Mutating a nanobody against a bacterial MmcQ/YjbR family protein

The target was a bacterial MmcQ/YjbR family DNA-binding protein: MSKTSKPNTNKPPAAKIAQAAAKKPATKKPATKKPATKKPAGKSALATRKAAVAELRAFGLRFPGAHTKSPWPGHLDLAVRDKTFAYLPTDDRPFSVSCKLPESCGAALMLPFVVPTAYGLGKSGWVSATLEDGAEIPIAMFKEWIEESYRAQAPRTLVRQLDAARTG

The starting nanobody, numbered sequentially along its chain, was: QVKLQESGGGLVQPGESLTLSCAVSVRDFTSYLMGWYRQAPGKQREMVASINSLGFASYLDSVKGRFTVSRDNTKNTVKLQMNSLKPEDTAIYYCNARSYVGPEFQEYWGQGTQVTVSS

Nothing was measured in a lab, and every structure and outcome here came from a computer prediction.

The first variant was Asn52→Tyr in CDR2. The asparagine hydrogen-bonded to the target's backbone at Leu109, Leu111 and Val114, and rested against its Pro112. The mutation was predicted to impair binding severely, so the starting nanobody remained the working design. No reliable complex emerged. A compact amide can satisfy closely spaced backbone groups, which a bulky phenol ring probably could not.

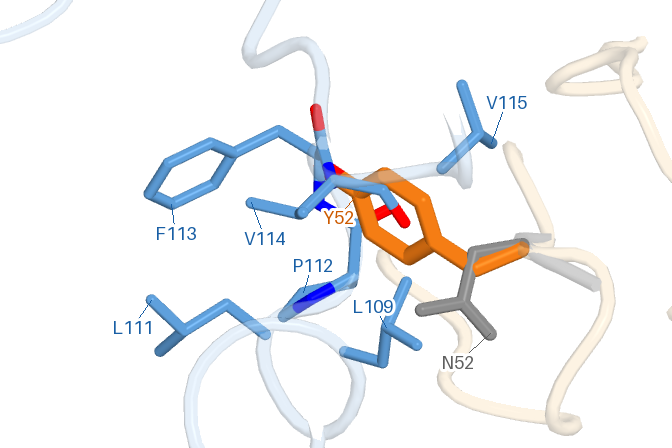
Asn52→Tyr overlaid on the earlier pose near target Leu109, Leu111, Pro112 and Val114, with the old side chain gray, the new one orange and the target's residues blue. Each close-up shows one of several predicted models, with close polar atoms joined by dashes; the text goes by what most predictions agree on, which may be fewer bonds.

Next came Gly102→Asn in CDR3, where the glycine only grazed the target's Tyr87, Thr117 and Leu121. By the model, this variant was far less likely to bind, and it was dropped. It could not be placed with confidence. The loop may have needed glycine's small size or its unusual backbone freedom.

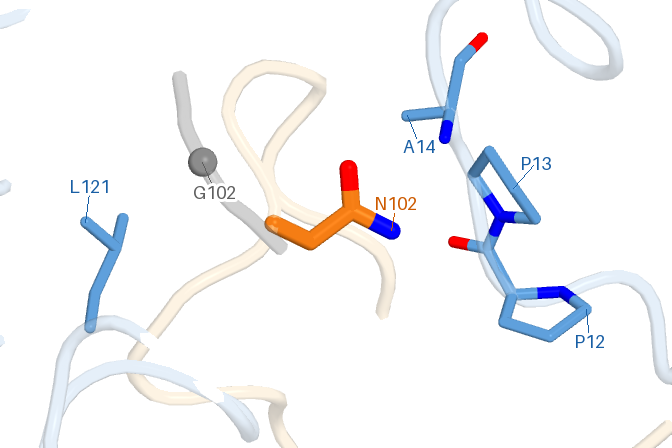
Gly102→Asn overlaid on the earlier pose near target Pro12, Pro13, Ala14 and Leu121.

Phe56→Tyr in CDR2 was paired with Val101→Asp in CDR3. The phenylalanine lay against the target's Met110 and Pro112, and the valine against its Ala118. Together they were predicted to improve binding, and this became the working design. In a shifted pose, Tyr56 kept the same partners, while Asp101 formed a salt bridge with the target's Lys11 and contacted its Tyr119. The new charge pair may have helped, but neither mutation was tested alone.

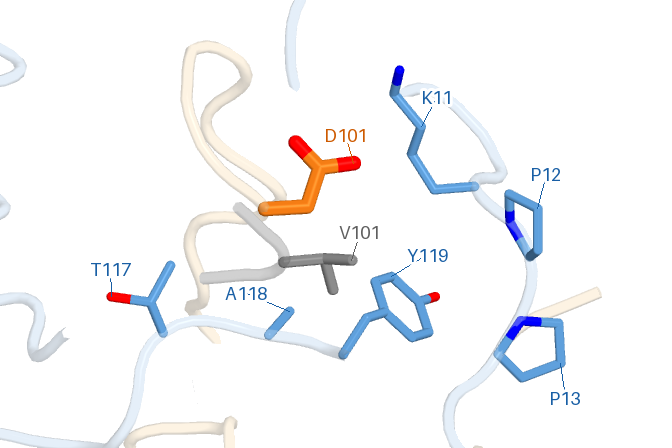
Val101→Asp with target Lys11, Ala118 and Tyr119.

Gly102→Asp and Glu104→Trp were then combined in CDR3. The glycine still sat lightly by the target's Tyr87, Thr117 and Leu121, and the glutamate leaned on its Lys11. Predicted binding fell sharply, and both were discarded. The model found no convincing arrangement. A second failure on replacing Gly102 fitted a need for glycine, though swapping an acid beside a lysine for a large indole could also have hurt.

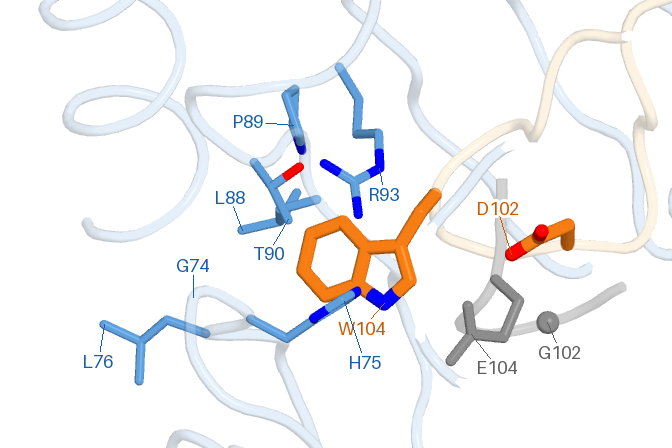
Gly102→Asp and Glu104→Trp overlaid on the earlier pose near target His75, Leu76 and Arg93.

Asp28→Asn removed a charge from CDR1, where the aspartate touched the target's Tyr119 and hydrogen-bonded to its backbone. The model rated this variant less likely to bind, so Asp28 stayed. The nanobody took a different pose, with Asn28 only brushing Tyr119. A neutral amide usually accepts hydrogen bonds less strongly than a carboxylate, which may have mattered in this design.

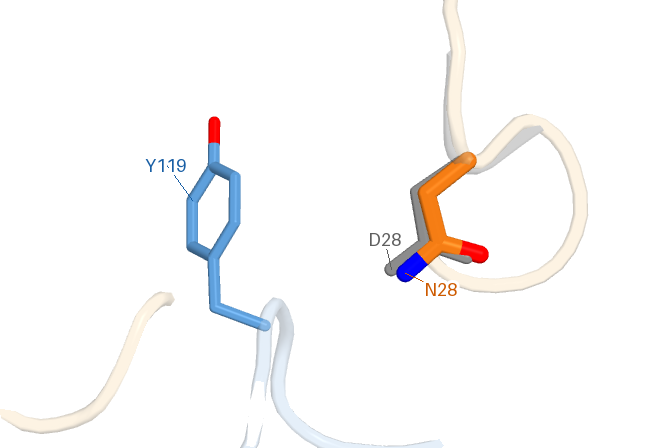
Asp28→Asn beside target Tyr119, with the old binder overlaid on the new pose.

In CDR2, Ser53→Asn enlarged a residue that made only glancing contact with the target's Leu109, Val115 and Pro116. The result was a large predicted loss of binding, and the serine was retained. There was no trustworthy pose to inspect. Perhaps the larger polar group crowded this nonpolar patch or disturbed the neighboring Asn52.

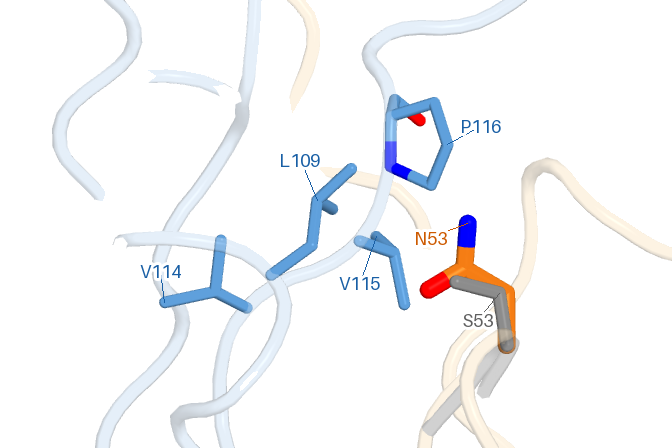
Ser53→Asn overlaid on the earlier pose near target Leu109, Val114, Val115 and Pro116.

Tyr32→Asp in CDR1 came with Phe105→His in CDR3. The tyrosine skimmed the target's Val115, and the phenylalanine packed against its Arg93 and Pro94. The pair was predicted to impair binding and was set aside. Asp32 still skimmed Val115, while His105 contacted Arg93, adding a backbone hydrogen bond, but lost Pro94. As the pose moved, the nanobody's Tyr100 reached the target's Thr130, but its Asp28 hydrogen bond disappeared, as did its Ser31 and Leu33 contacts with the target's Ala118 and Phe113. Either mutation could have caused this loosening of CDR1.

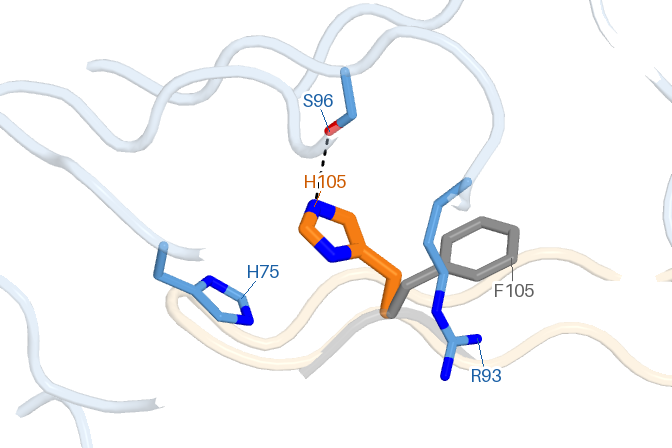
Phe105→His near target His75, Arg93 and Ser96, with the old binder overlaid on the new pose.

The next variant joined Asp28→Gly with Pro103→Leu. Asp28 held the target's Tyr119, while Pro103 in CDR3 nestled against the target's Trp72 and Tyr87 and made a backbone hydrogen bond to its His75. This combination was much less likely to bind, by the model, and was rejected. No dependable complex was produced. Both mutations would loosen the backbone, and their effects could not be separated.

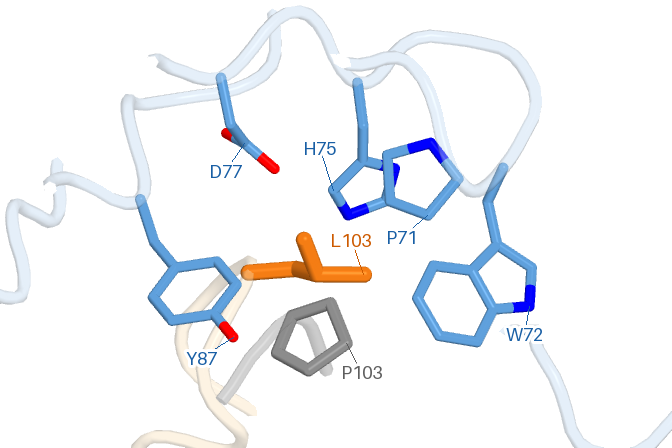
Pro103→Leu overlaid on the earlier pose near target Trp72, His75 and Tyr87.

Pro103→Ile then changed that proline alone, beside the same target residues. It was predicted to impair binding badly, leaving the working design unchanged. Again the pose was uncertain. Hydrophobicity was apparently not enough: proline's ring probably both shaped the loop and fitted against the target's aromatic side chains.

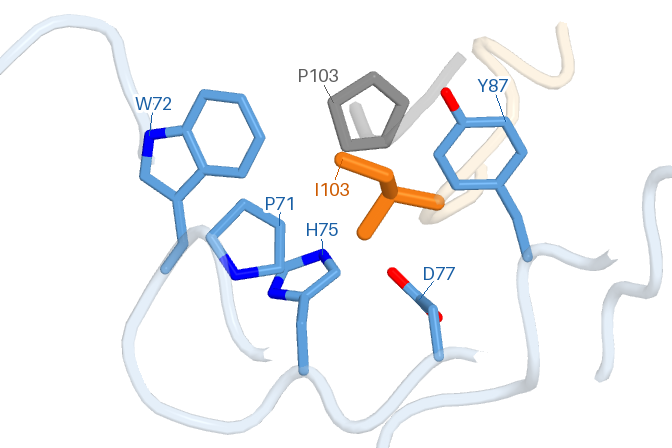
Pro103→Ile overlaid on the earlier pose near target Pro71, Trp72, His75 and Tyr87.

Ser99→Leu and Tyr100→Leu altered adjacent CDR3 residues. The serine had no consistent target contact. The tyrosine hydrogen-bonded to the target's Ser96, packed against Ser96 and Ser128, and shared a backbone hydrogen bond with its Ala118. The model judged this variant more likely to bind, making it the new working design. Leu99 now covered the target's Ala118 and Tyr119, and Leu100 kept the backbone bond while lying against Ser128 and Thr130. With the pose shifted, the nanobody's Arg98 gained a hydrogen bond to Thr130, although Asp28 let go of Tyr119 and Leu33 left Phe113. Added nonpolar packing plausibly outweighed the losses, but neither leucine could be credited alone.

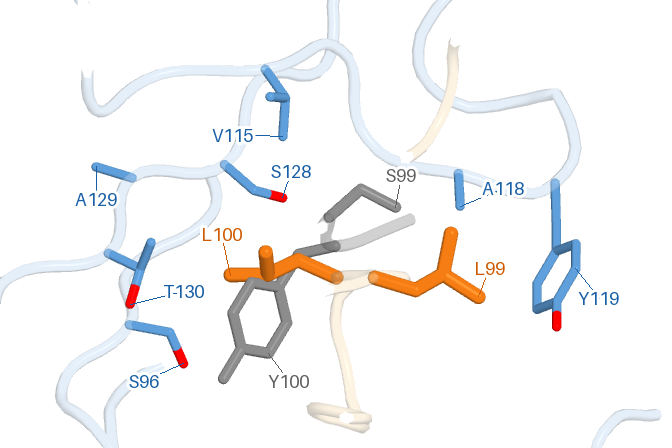
Ser99→Leu and Tyr100→Leu with target Ser96, Ala118, Tyr119, Ser128 and Thr130.

Tyr56→Phe restored the original CDR2 residue, alongside another Pro103→Ile. The tyrosine had been resting on the target's Met110 and Pro112, and the proline on its Tyr87. Binding was predicted to suffer greatly, and neither mutation was kept. Phe56 held the same contacts and Ile103 touched the target's Trp72 and Tyr87, but the pose shifted, breaking the nanobody's Arg98 bond to Thr130 and its Leu99 contact with Tyr119. Given its earlier result alone, Ile103 was the likelier cause.

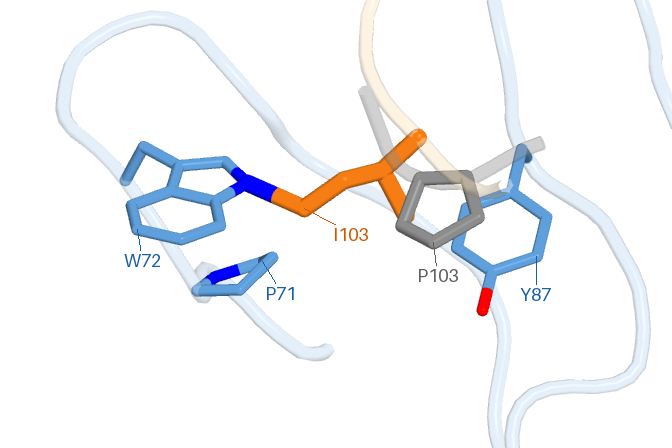
Pro103→Ile with target Pro71, Trp72 and Tyr87.

Tyr56→Lys was tried with Arg98→Asn. The tyrosine covered the target's Met110 and Pro112, while the CDR3 arginine formed a salt bridge with the target's Glu132, hydrogen-bonded to its Thr130 and touched its Pro94. By the model, binding became far less likely, so both original residues stayed. No credible pose resulted. Lysine would put a charge on a nonpolar patch, and asparagine lacks arginine's reach and charge, so either could have been costly.

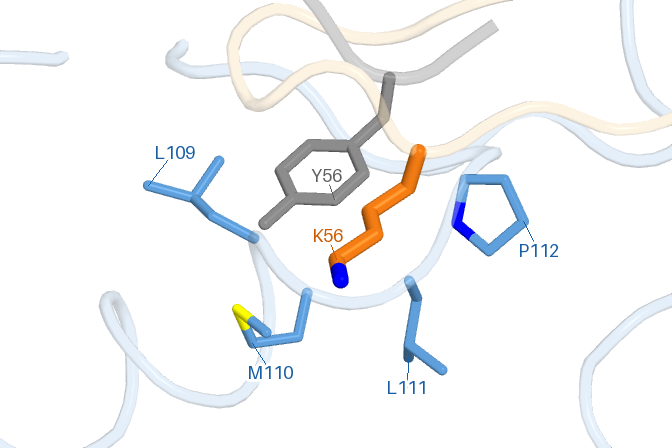
Tyr56→Lys near target Leu109, Met110, Leu111 and Pro112.

Leu54→Pro in CDR2 accompanied Glu107→Leu in CDR3. The leucine packed against the target's Leu109, and the glutamate scarcely reached its Thr9 and Pro94. This pair was predicted to impair binding heavily and was abandoned. The model could not settle on a complex. Proline may have distorted the turn near Asn52, though a cost from losing Glu107 could not be excluded.

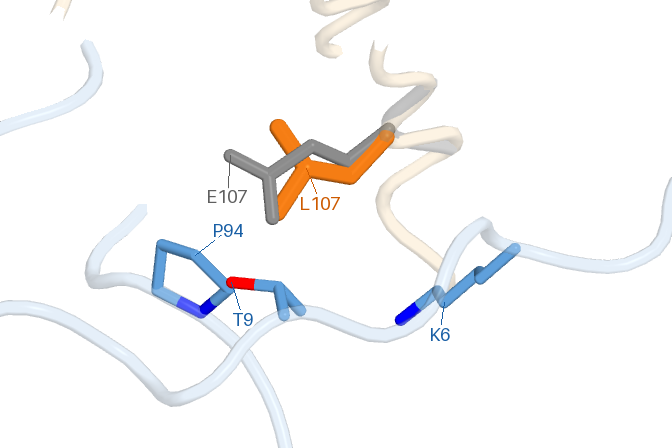
Glu107→Leu overlaid on the earlier pose near target Lys6, Thr9 and Pro94.

Leu100→Phe and Gln106→Thr were combined in CDR3. The leucine lay on the target's Ser128 and Thr130, with its backbone bonded to Ala118, and the glutamine just brushed the target's Tyr119. The variant came out less likely to bind in the model and was not carried forward. In a shifted pose, Phe100 kept those contacts and added the target's Ser96 and Val115, while Thr106 had no steady partner. The contacts did not explain the decline.

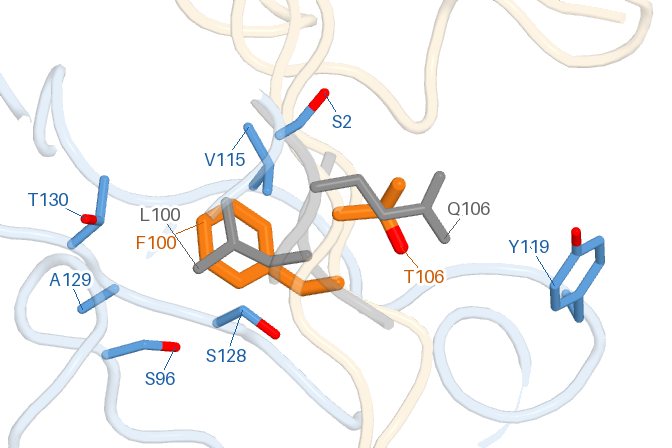
Leu100→Phe and Gln106→Thr with target Ser96, Val115, Tyr119, Ser128 and Thr130.

Gln106→Phe changed only that glutamine, with its faint contact to the target's Tyr119. It was predicted to improve binding and became the working design. The pose shifted, yet Phe106 merely grazed the target's Thr9. So little contact hardly accounted for the gain, and an effect on loop shape was only a possibility.

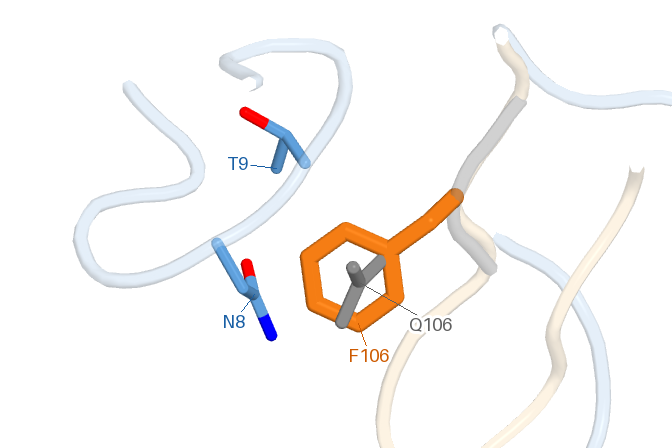
Gln106→Phe near target Asn8 and Thr9, with the old binder overlaid on the new pose.

That variant was the best overall, carrying Phe56→Tyr, Ser99→Leu, Tyr100→Leu, Val101→Asp and Gln106→Phe. It had a confidently modelled interface and was predicted to be far more likely to bind than the starting nanobody.

Its sequence was: QVKLQESGGGLVQPGESLTLSCAVSVRDFTSYLMGWYRQAPGKQREMVASINSLGYASYLDSVKGRFTVSRDNTKNTVKLQMNSLKPEDTAIYYCNARLLDGPEFFEYWGQGTQVTVSS

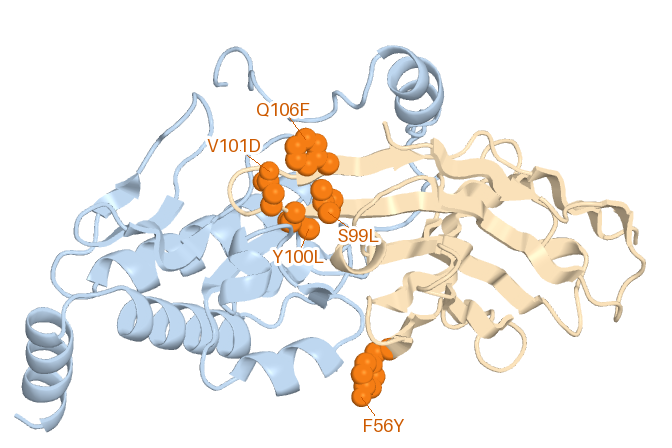
The whole final complex, with the target pale blue, the nanobody pale orange and side chains that differ from the start shown as orange spheres.

For this target, the predictions favored a CDR2 with Asn52 bonding to the target's backbone between Leu109 and Val114, and a small serine at 53. The best design also laid Leu54 and an aromatic residue at 56 over the target's Leu109, Met110 and Pro112, while the nanobody's framework Tyr37 and Met47 joined Arg98 around the target's Glu132.

In CDR3, the predictions favored the leucine pair at 99 and 100, spanning the target's Ala118, Tyr119, Ser128 and Thr130, followed by Asp101, Gly102 and Pro103, with phenylalanines at 105 and 106. Asp101 ended up against Tyr119 without its earlier salt bridge, so the need for its charge remained uncertain. The clearest things to avoid, by the model, were larger side chains at 52, 53 or 102 and the loss of Pro103 beside the target's Tyr87.